Minibinder design against D,D-heptose 1,7-bisphosphate phosphatase

The target was D,D-heptose 1,7-bisphosphate phosphatase from Actinomycetes, possibly a single domain of it.

Target sequence: MHRAAAPEPVLAVLFDRDDTIIEDGPFLNDPNGVRPRPGAERALRALRDRGLLVAVVTNQSGVARGLITTDQLREVNAEVDAQLGPFDSWQVCVHDDADGCECRKPRPGMVLAAAAALGVPPERCVMIGDTGGDVNAGLAAGAAAVLVPTARTRAEEVDAASAHPRARVADTITDAVHAVLREAR

Starting binder sequence: MRYRYTRIYYLPPVRTPSGAEYYVYEVEGYLVDDRGRRTPQTEPVAFRREGRWRRLDALLRFLRER

Predicted structure:
Amino acid sequence: MHRAAAPEPVLAVLFDRDDTIIEDGPFLNDPNGVRPRPGAERALRALRDRGLLVAVVTNQSGVARGLITTDQLREVNAEVDAQLGPFDSWQVCVHDDADGCECRKPRPGMVLAAAAALGVPPERCVMIGDTGGDVNAGLAAGAAAVLVPTARTRAEEVDAASAHPRARVADTITDAVHAVLREAR
Amino acid sequence: MRYRYTRIYYLPPVRTPSGAEYYVYEVEGYLVDDRGRRTPQTEPVAFRREGRWRRLDALLRFLRER
């Protein structure tokens, strides 16, 4: 008789910033432009009430492209932290694809560093975002992942997340967090 | 006092005139005193790139040791 193994409880949830917890603003450089997505505050509160750690993991190549400054990015991120935080960790990669780094999503470096900074194994983390890059960064680090599609999400990214044993697709950030909390039991 | 890292910015690499390459991070956090008061701290961190060295191994050791 085959029996499914009980998963280890989730200890931390890592979020993409843009199109996941805030509305996307291309190359957002002004904290006055920060707009939380519907349900983000409630979802984060539910996680915190259960004692889970929360972090942000974001690619911000606008810095490498000269479209935003690092100081502007810090100001935007401080405003996100003020409206939706405090987050237990932030991982912010300013590299372009041409930099050949290991940190920029879909590579796992920021997820691994977030887990280390939080003091948890990456296998006890869930990465939540709206692109295949978010899912793949989480999976490559050994974490689970939840895809919350937006208009920019490609159909093959949805299909891939649906098929992977450590990934899933949720309709909203609220649904993603509810699924995480059920499995954290 | 305890130091808590909260933010890591993965900055562009720096190359010296001799050709050495450094991976550069800006690590932000705060010190927490025994009353829970927080004092912000920012620490620039750079690790030299060597051979098959993976840039994240040094950062991960740094985070675990602090």

All structures and binding effects here were predicted by a model, and experiments might show otherwise.

Round 1. Once Y9Q/L56V was made, the predicted interaction with the target weakened, and the starting design remained the baseline. Binder Y9, in the first strand, had rested against target L73, R74 and V92 and hydrogen-bonded to N77, while L56 in the binder's helix had touched target E102 and G109. The variant could not be placed reliably. Both replacements were smaller and may have covered less surface, but their effects could not be separated.

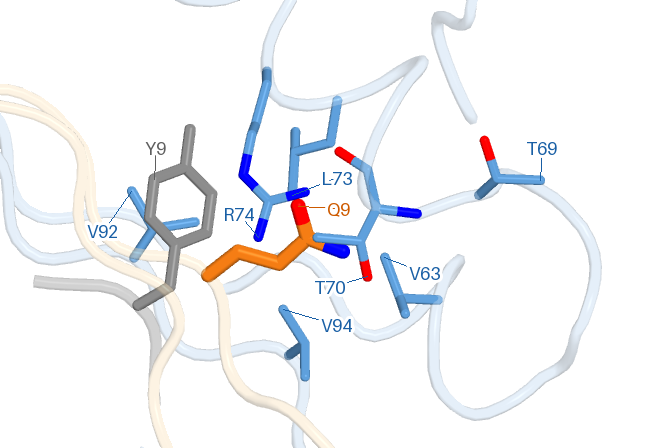
Y9Q on the baseline pose, with the old side chain gray, the new one orange and target residues, including L73, R74 and V92, blue. Each close-up shows one of several predicted models, with close polar atoms joined by dashes; the text goes by what most predictions agree on, which may be fewer bonds.

Round 2. Per the model, binding after R7Q/Y10F/R54L/R55F stayed about level with the baseline, which was retained. Binder Q7 still lay against target W90 but lacked the arginine's salt bridge to D81. Binder F10 lost hydrogen bonds to target Q91 and H95, yet kept backbone pairing with V92 and V94 and packing against C93, C103 and M110. Binder positions 54 and 55 gave up their contacts with target G100, C101 and E102. The lost contacts therefore seemed dispensable, although opposing effects could have cancelled.

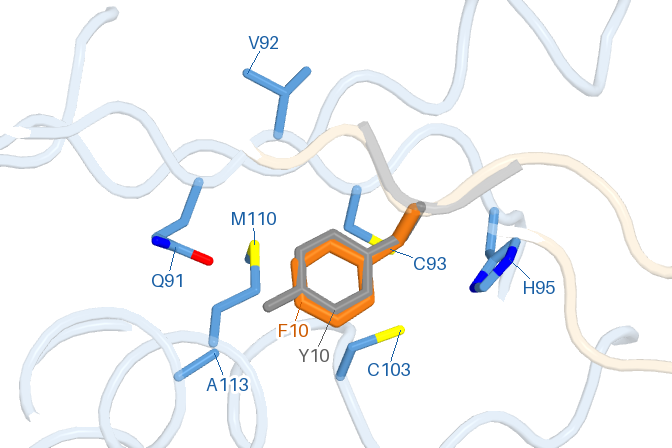
Y10F beside target Q91, V92, C93, C103 and M110.

Round 3. For Y10P, the predicted outcome was a loss of affinity, and the substitution was dropped. Binder Y10 had paired its backbone with target V92 and V94, as neighboring strands do in a sheet, whereas the variant had no dependable bound structure. Proline lacks both a backbone amide hydrogen and an aromatic ring, so it probably disrupted the pairing and the packing together.

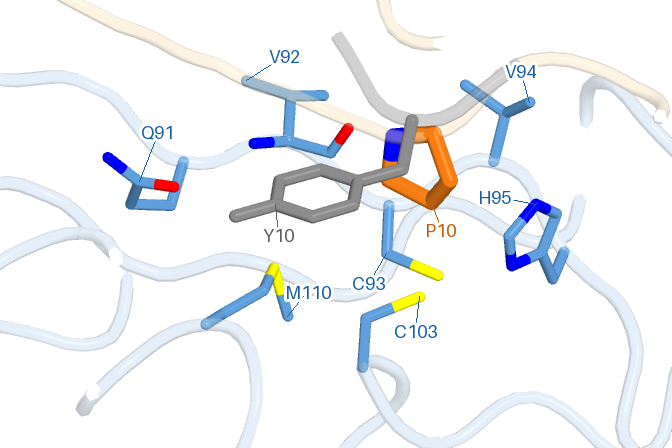
Y10P on the baseline pose, with target V92, C93, V94 and M110.

Round 4. Introduced into the baseline, Y9K loosened predicted binding and was not kept. The tyrosine's contacts with target L73, R74, N77 and V92 gave way to an uncertain placement. Lysine offers no broad ring for that partly hydrophobic patch and would bring a positive charge near target R74, either of which could explain the loss.

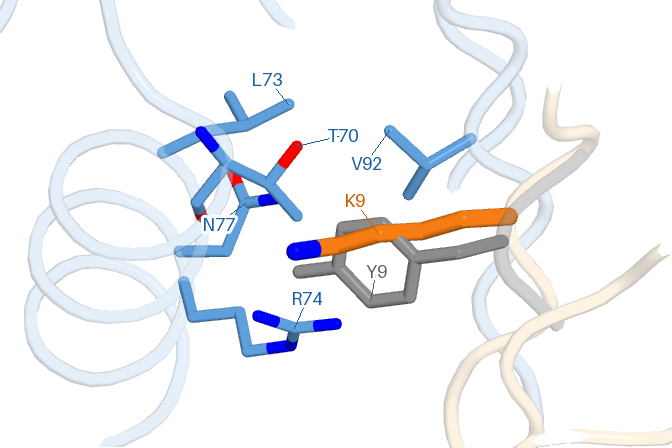
Y9K on the baseline pose, with target L73, R74, N77 and V92.

Round 5. Relative to the baseline, E26K/R55Q/L59V/L63P seemed to disfavor complex formation in the model and was set aside. Binder E26 had formed a salt bridge with target R74, and binder R55 had reached target G100 and C101. Further along the binder's helix, L59 had grazed target A113, and L63 had lain against target A113 and A116. No reliable complex emerged. Charge reversal beside the arginine and a proline within the helix were both plausible causes, though neither was tested alone.

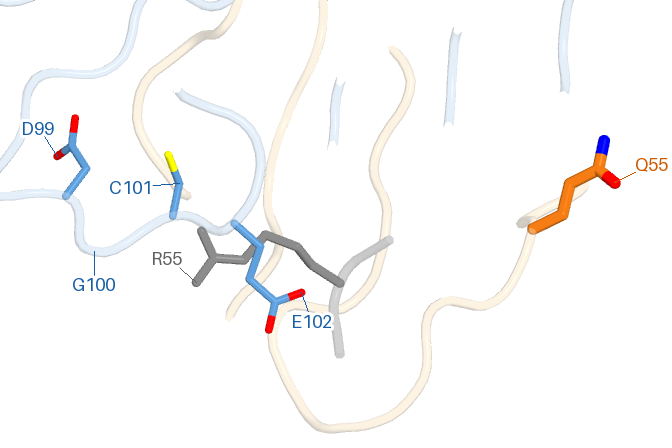
R55Q on the baseline pose, with target G100, C101 and E102.

Round 6. In silico, R7L/I8R/Y9M/R54Q lowered affinity, so the baseline stood. Binder I8 had paired its backbone with target W90 and V92 and leaned against Q91. The variant's position was unresolved, leaving its contacts unknown. Since binder R7 and R54 had been replaced without net cost in round 2, the new charge at position 8 and the missing ring at position 9 were the likelier explanations.

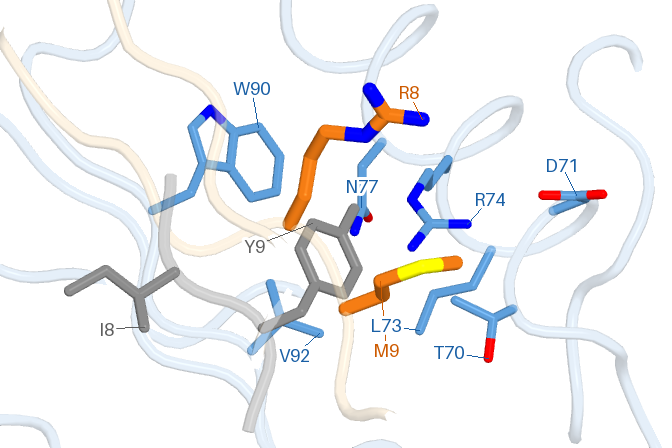
I8R/Y9M on the baseline pose, with target L73, R74, W90 and V92.

Round 7. Once W53E/R55S was made, the predicted interaction strengthened, and this variant became the baseline. Binder position 53 had no lasting target contact before or after, and S55 lost the arginine's contacts with target G100 and C101. Elsewhere, binder Y5 gained packing against target A116 and hydrogen bonds to the backbones of A116 and A117. A subtle reseating of the binder may have helped, but neither substitution could be credited individually.

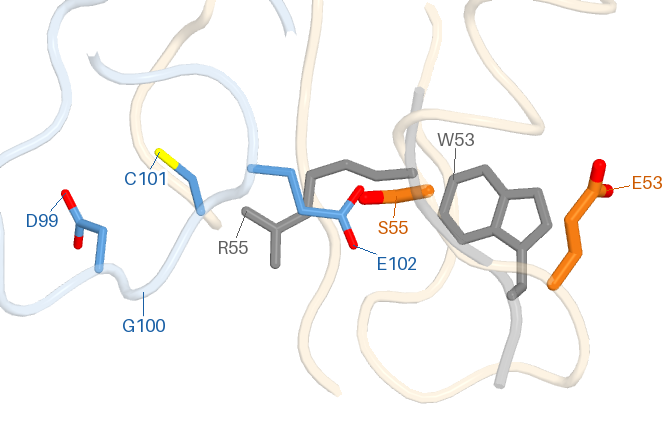
W53E/R55S with target D99, G100, C101 and E102.

Round 8. Per the model, binding after Y10P fell far below the new baseline, and the substitution was rejected. Binder Y10 had still paired with target V92 and V94 and packed among C93, C103 and M110. As in round 3, the proline variant found no trustworthy placement, consistent with a need for intact strand pairing and a ring here.

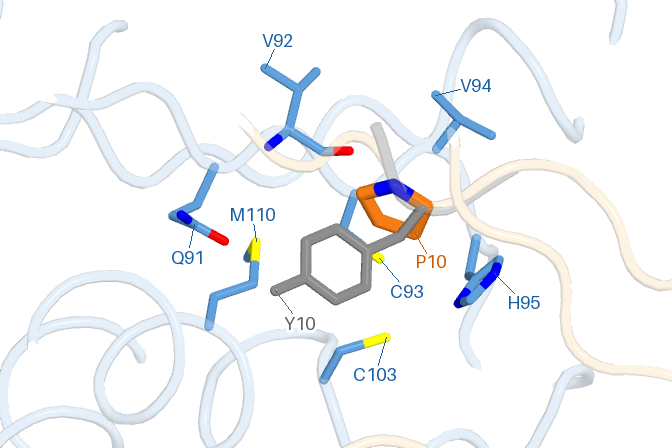
Y10P on the baseline pose, with target V92, V94, C103 and M110.

Round 9. For Y9F/L11K, the prediction was a large loss of affinity, and the baseline was unchanged. Binder Y9 had hydrogen-bonded to target N77, and the backbone of binder L11 to target H95. The variant's binding mode was uncertain. Phenylalanine kept the ring but removed the hydroxyl, which suggested that the bond to N77 mattered, although the lysine could equally have been responsible.

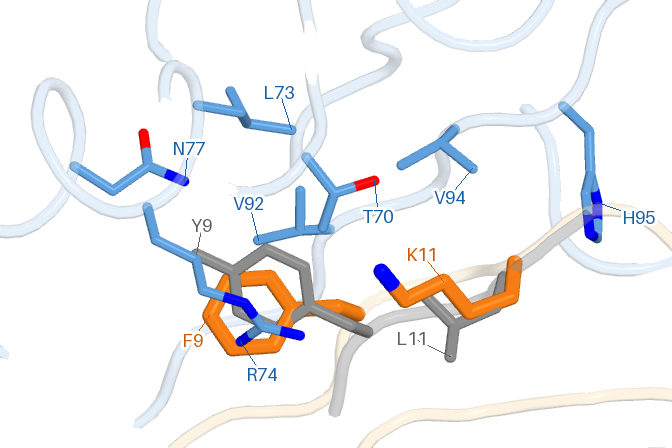
Y9F/L11K on the baseline pose, with target R74, N77, V94 and H95.

Round 10. Built into the baseline, F62Y tightened predicted binding and was carried forward. Neither ring at this binder helix position made persistent contact with the target. Binder Y10 regained a backbone hydrogen bond to target H95, while binder Y5 lost its contacts with target A116 and binder Y23 lost its packing against target H95. These mixed changes did not explain the gain.

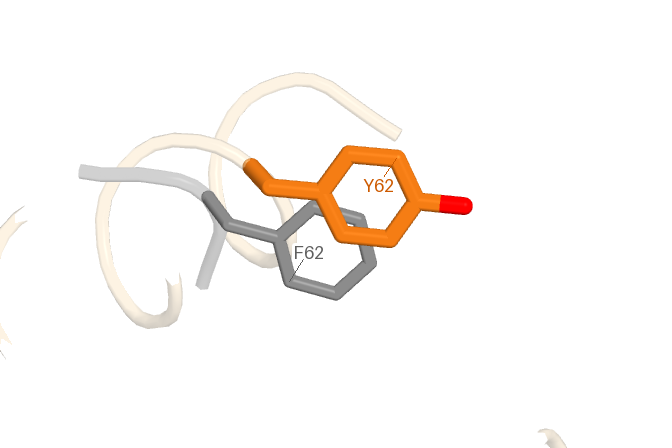
F62Y, with no target residue close enough to be drawn.

Round 11. Relative to the baseline, P44K seemed to leave modelled complex formation about the same and was not adopted. This position in the binder's fourth strand did not engage the target with either residue. Binder Y5 gained a hydrogen bond to the backbone of target A113, and binder Y23 settled against target H95 and C101, without evident benefit.

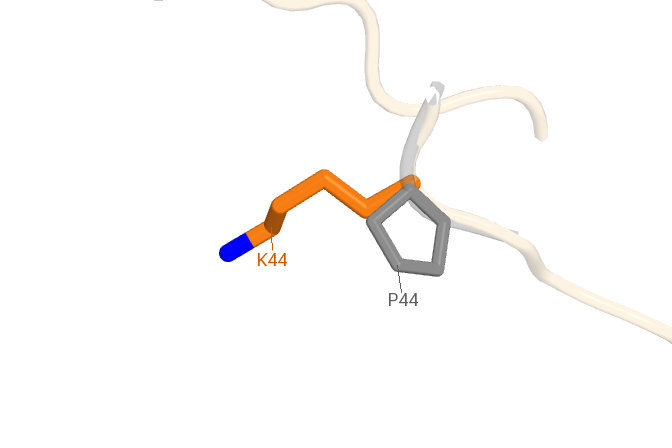
P44K, with no target residue near enough to show.

Round 12. In silico, Y5E/Y10L sharply lowered affinity and was discarded. Binder Y5 had touched target A117 and hydrogen-bonded to its backbone, while binder Y10 had sat among target Q91, C93, C103 and M110. The variant could not be positioned with confidence. Given the tolerance of phenylalanine in round 2, leucine may have been too small or poorly shaped for that site, but losing the Y5 ring could also have contributed.

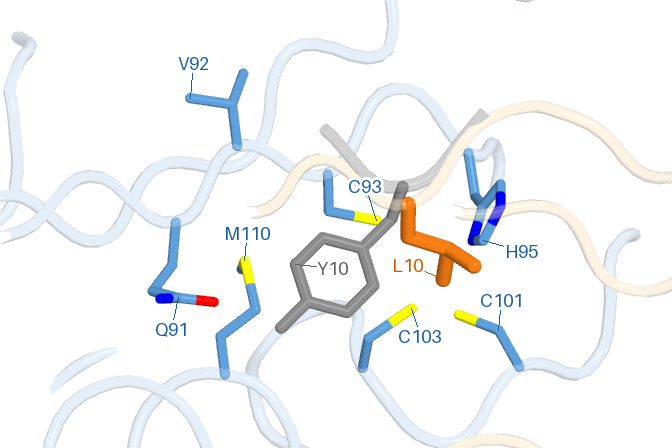
Y10L on the baseline pose, with target Q91, C93, C103 and M110.

Round 13. Once S18D/A20E/V32I/P44K was made, the computed interaction grew stronger, and all four substitutions entered the baseline. None of these positions held a stable target contact before or after. Binder Y23, in the third strand, gained packing against target H95 and C101 and a hydrogen bond to the backbone of D99. P44K alone had produced similar packing without a gain, so the added bond or an indirect effect of the other substitutions may have made the difference.

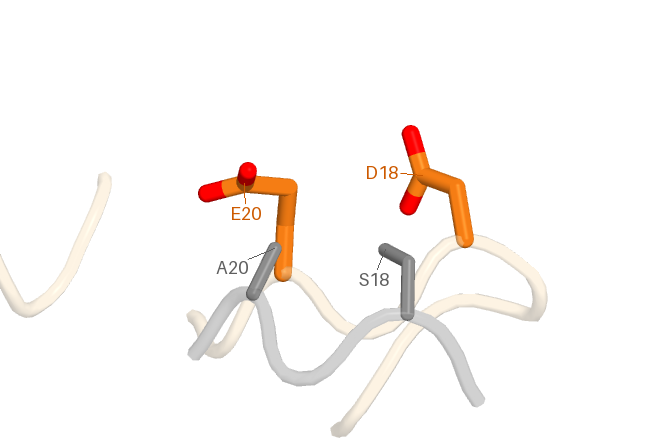
S18D/A20E, with no target residue close enough to be drawn.

Round 14. Per the model, binding after Y5N/I8S/P12F/L56K dropped steeply, and the baseline was kept. Binder Y5, I8, P12 and L56 had rested against target A117, Q91, V94 and G109, respectively. No convincing bound arrangement was found for the variant. Three packing side chains became more polar and a loop proline became a bulky aromatic, so the damage may have been spread over several sites.

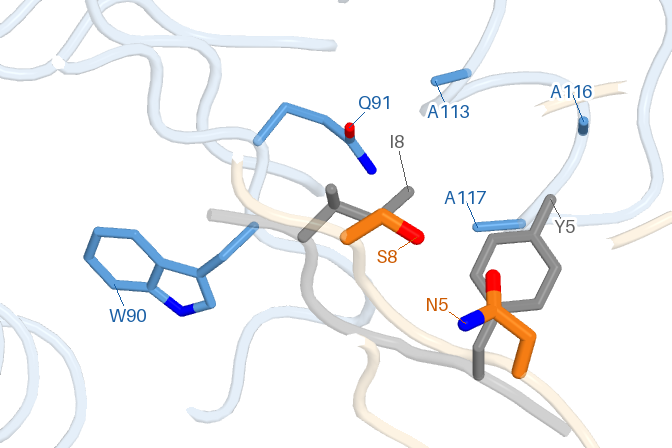
Y5N/I8S on the baseline pose, with target W90, Q91, A116 and A117.

Round 15. For R7E/I8V/Y9K/Y23D, the predicted outcome was a large loss of affinity, and the set was not retained. The binder shifted, although its V8 preserved the isoleucine's contacts. Binder E7 still touched target W90 but lost the salt bridge to D81, whose charge it now shared. Binder K9 kept only target V92, and binder D23 lost all the tyrosine's contacts. The salt bridge from binder E26 to target R74 also disappeared, as did the backbone hydrogen bond from binder T6 to target S89. Strand pairing apparently could not make up for these losses.

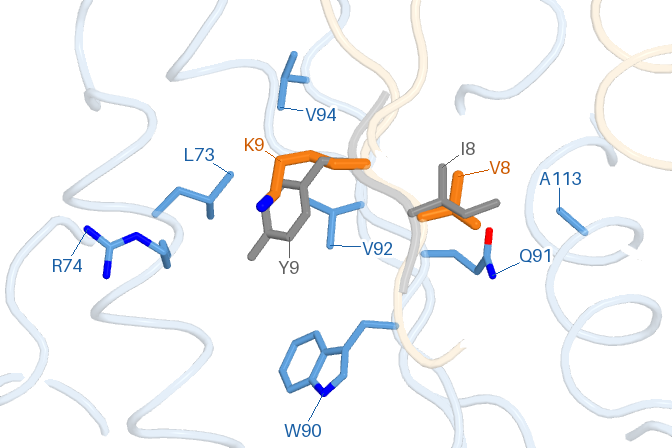
I8V/Y9K with target L73, R74, W90, Q91 and V92.

Round 16. Placed in the baseline, Y10R greatly loosened predicted binding and was rejected. Binder Y10 had packed against target Q91, V92, C93, C103 and M110, whereas the variant yielded no reliable complex. Arginine can still form backbone hydrogen bonds, so the likely problem was a flexible, charged side chain in a largely nonpolar site.

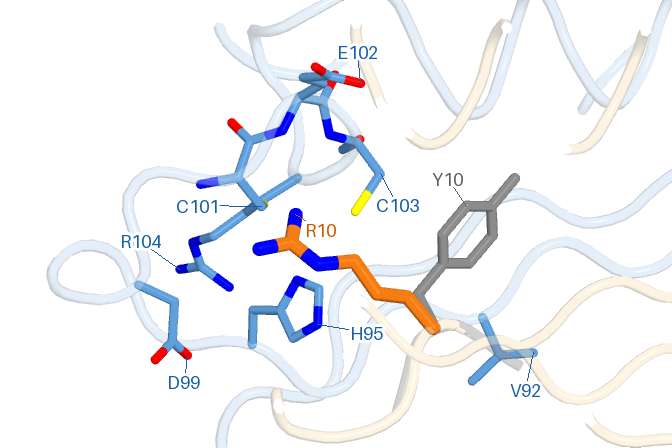
Y10R on the baseline pose, with target V92, H95, C101 and C103.

The best design came from round 13 and carried S18D/A20E/V32I/P44K/W53E/R55S/F62Y. It was predicted to bind far better than the starting design, with a confidently modelled interface.

Final binder sequence: MRYRYTRIYYLPPVRTPDGEEYYVYEVEGYLIDDRGRRTPQTEKVAFRREGRERSLDALLRYLRER

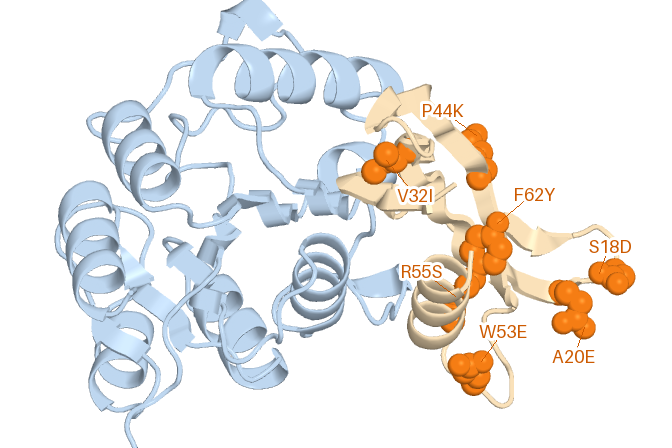
The final complex, with the target pale blue, the binder pale orange and side chains that differ from the start as orange spheres.

The predictions favored a binder strand whose positions 6, 8 and 10 paired with the backbone of target W90, V92 and V94. Binder position 10 appeared to need an aromatic ring against target C93, C103 and M110, with phenylalanine tolerated in one combination. Binder position 9 did best as tyrosine, covering target L73, R74 and V92 and bonding to N77. On less direct evidence, the model also favored binder tyrosines at 5 and 23, hydrophobic side chains at 8 and 56, and an acidic residue at 26 facing target R74.

The changes to avoid were proline or arginine at binder position 10 and lysine at 9, and possibly charge reversals at 7 and 26 or a proline in the helix. Every predicted gain left the central strand intact and came from new side chains that made no sustained contact with the target themselves.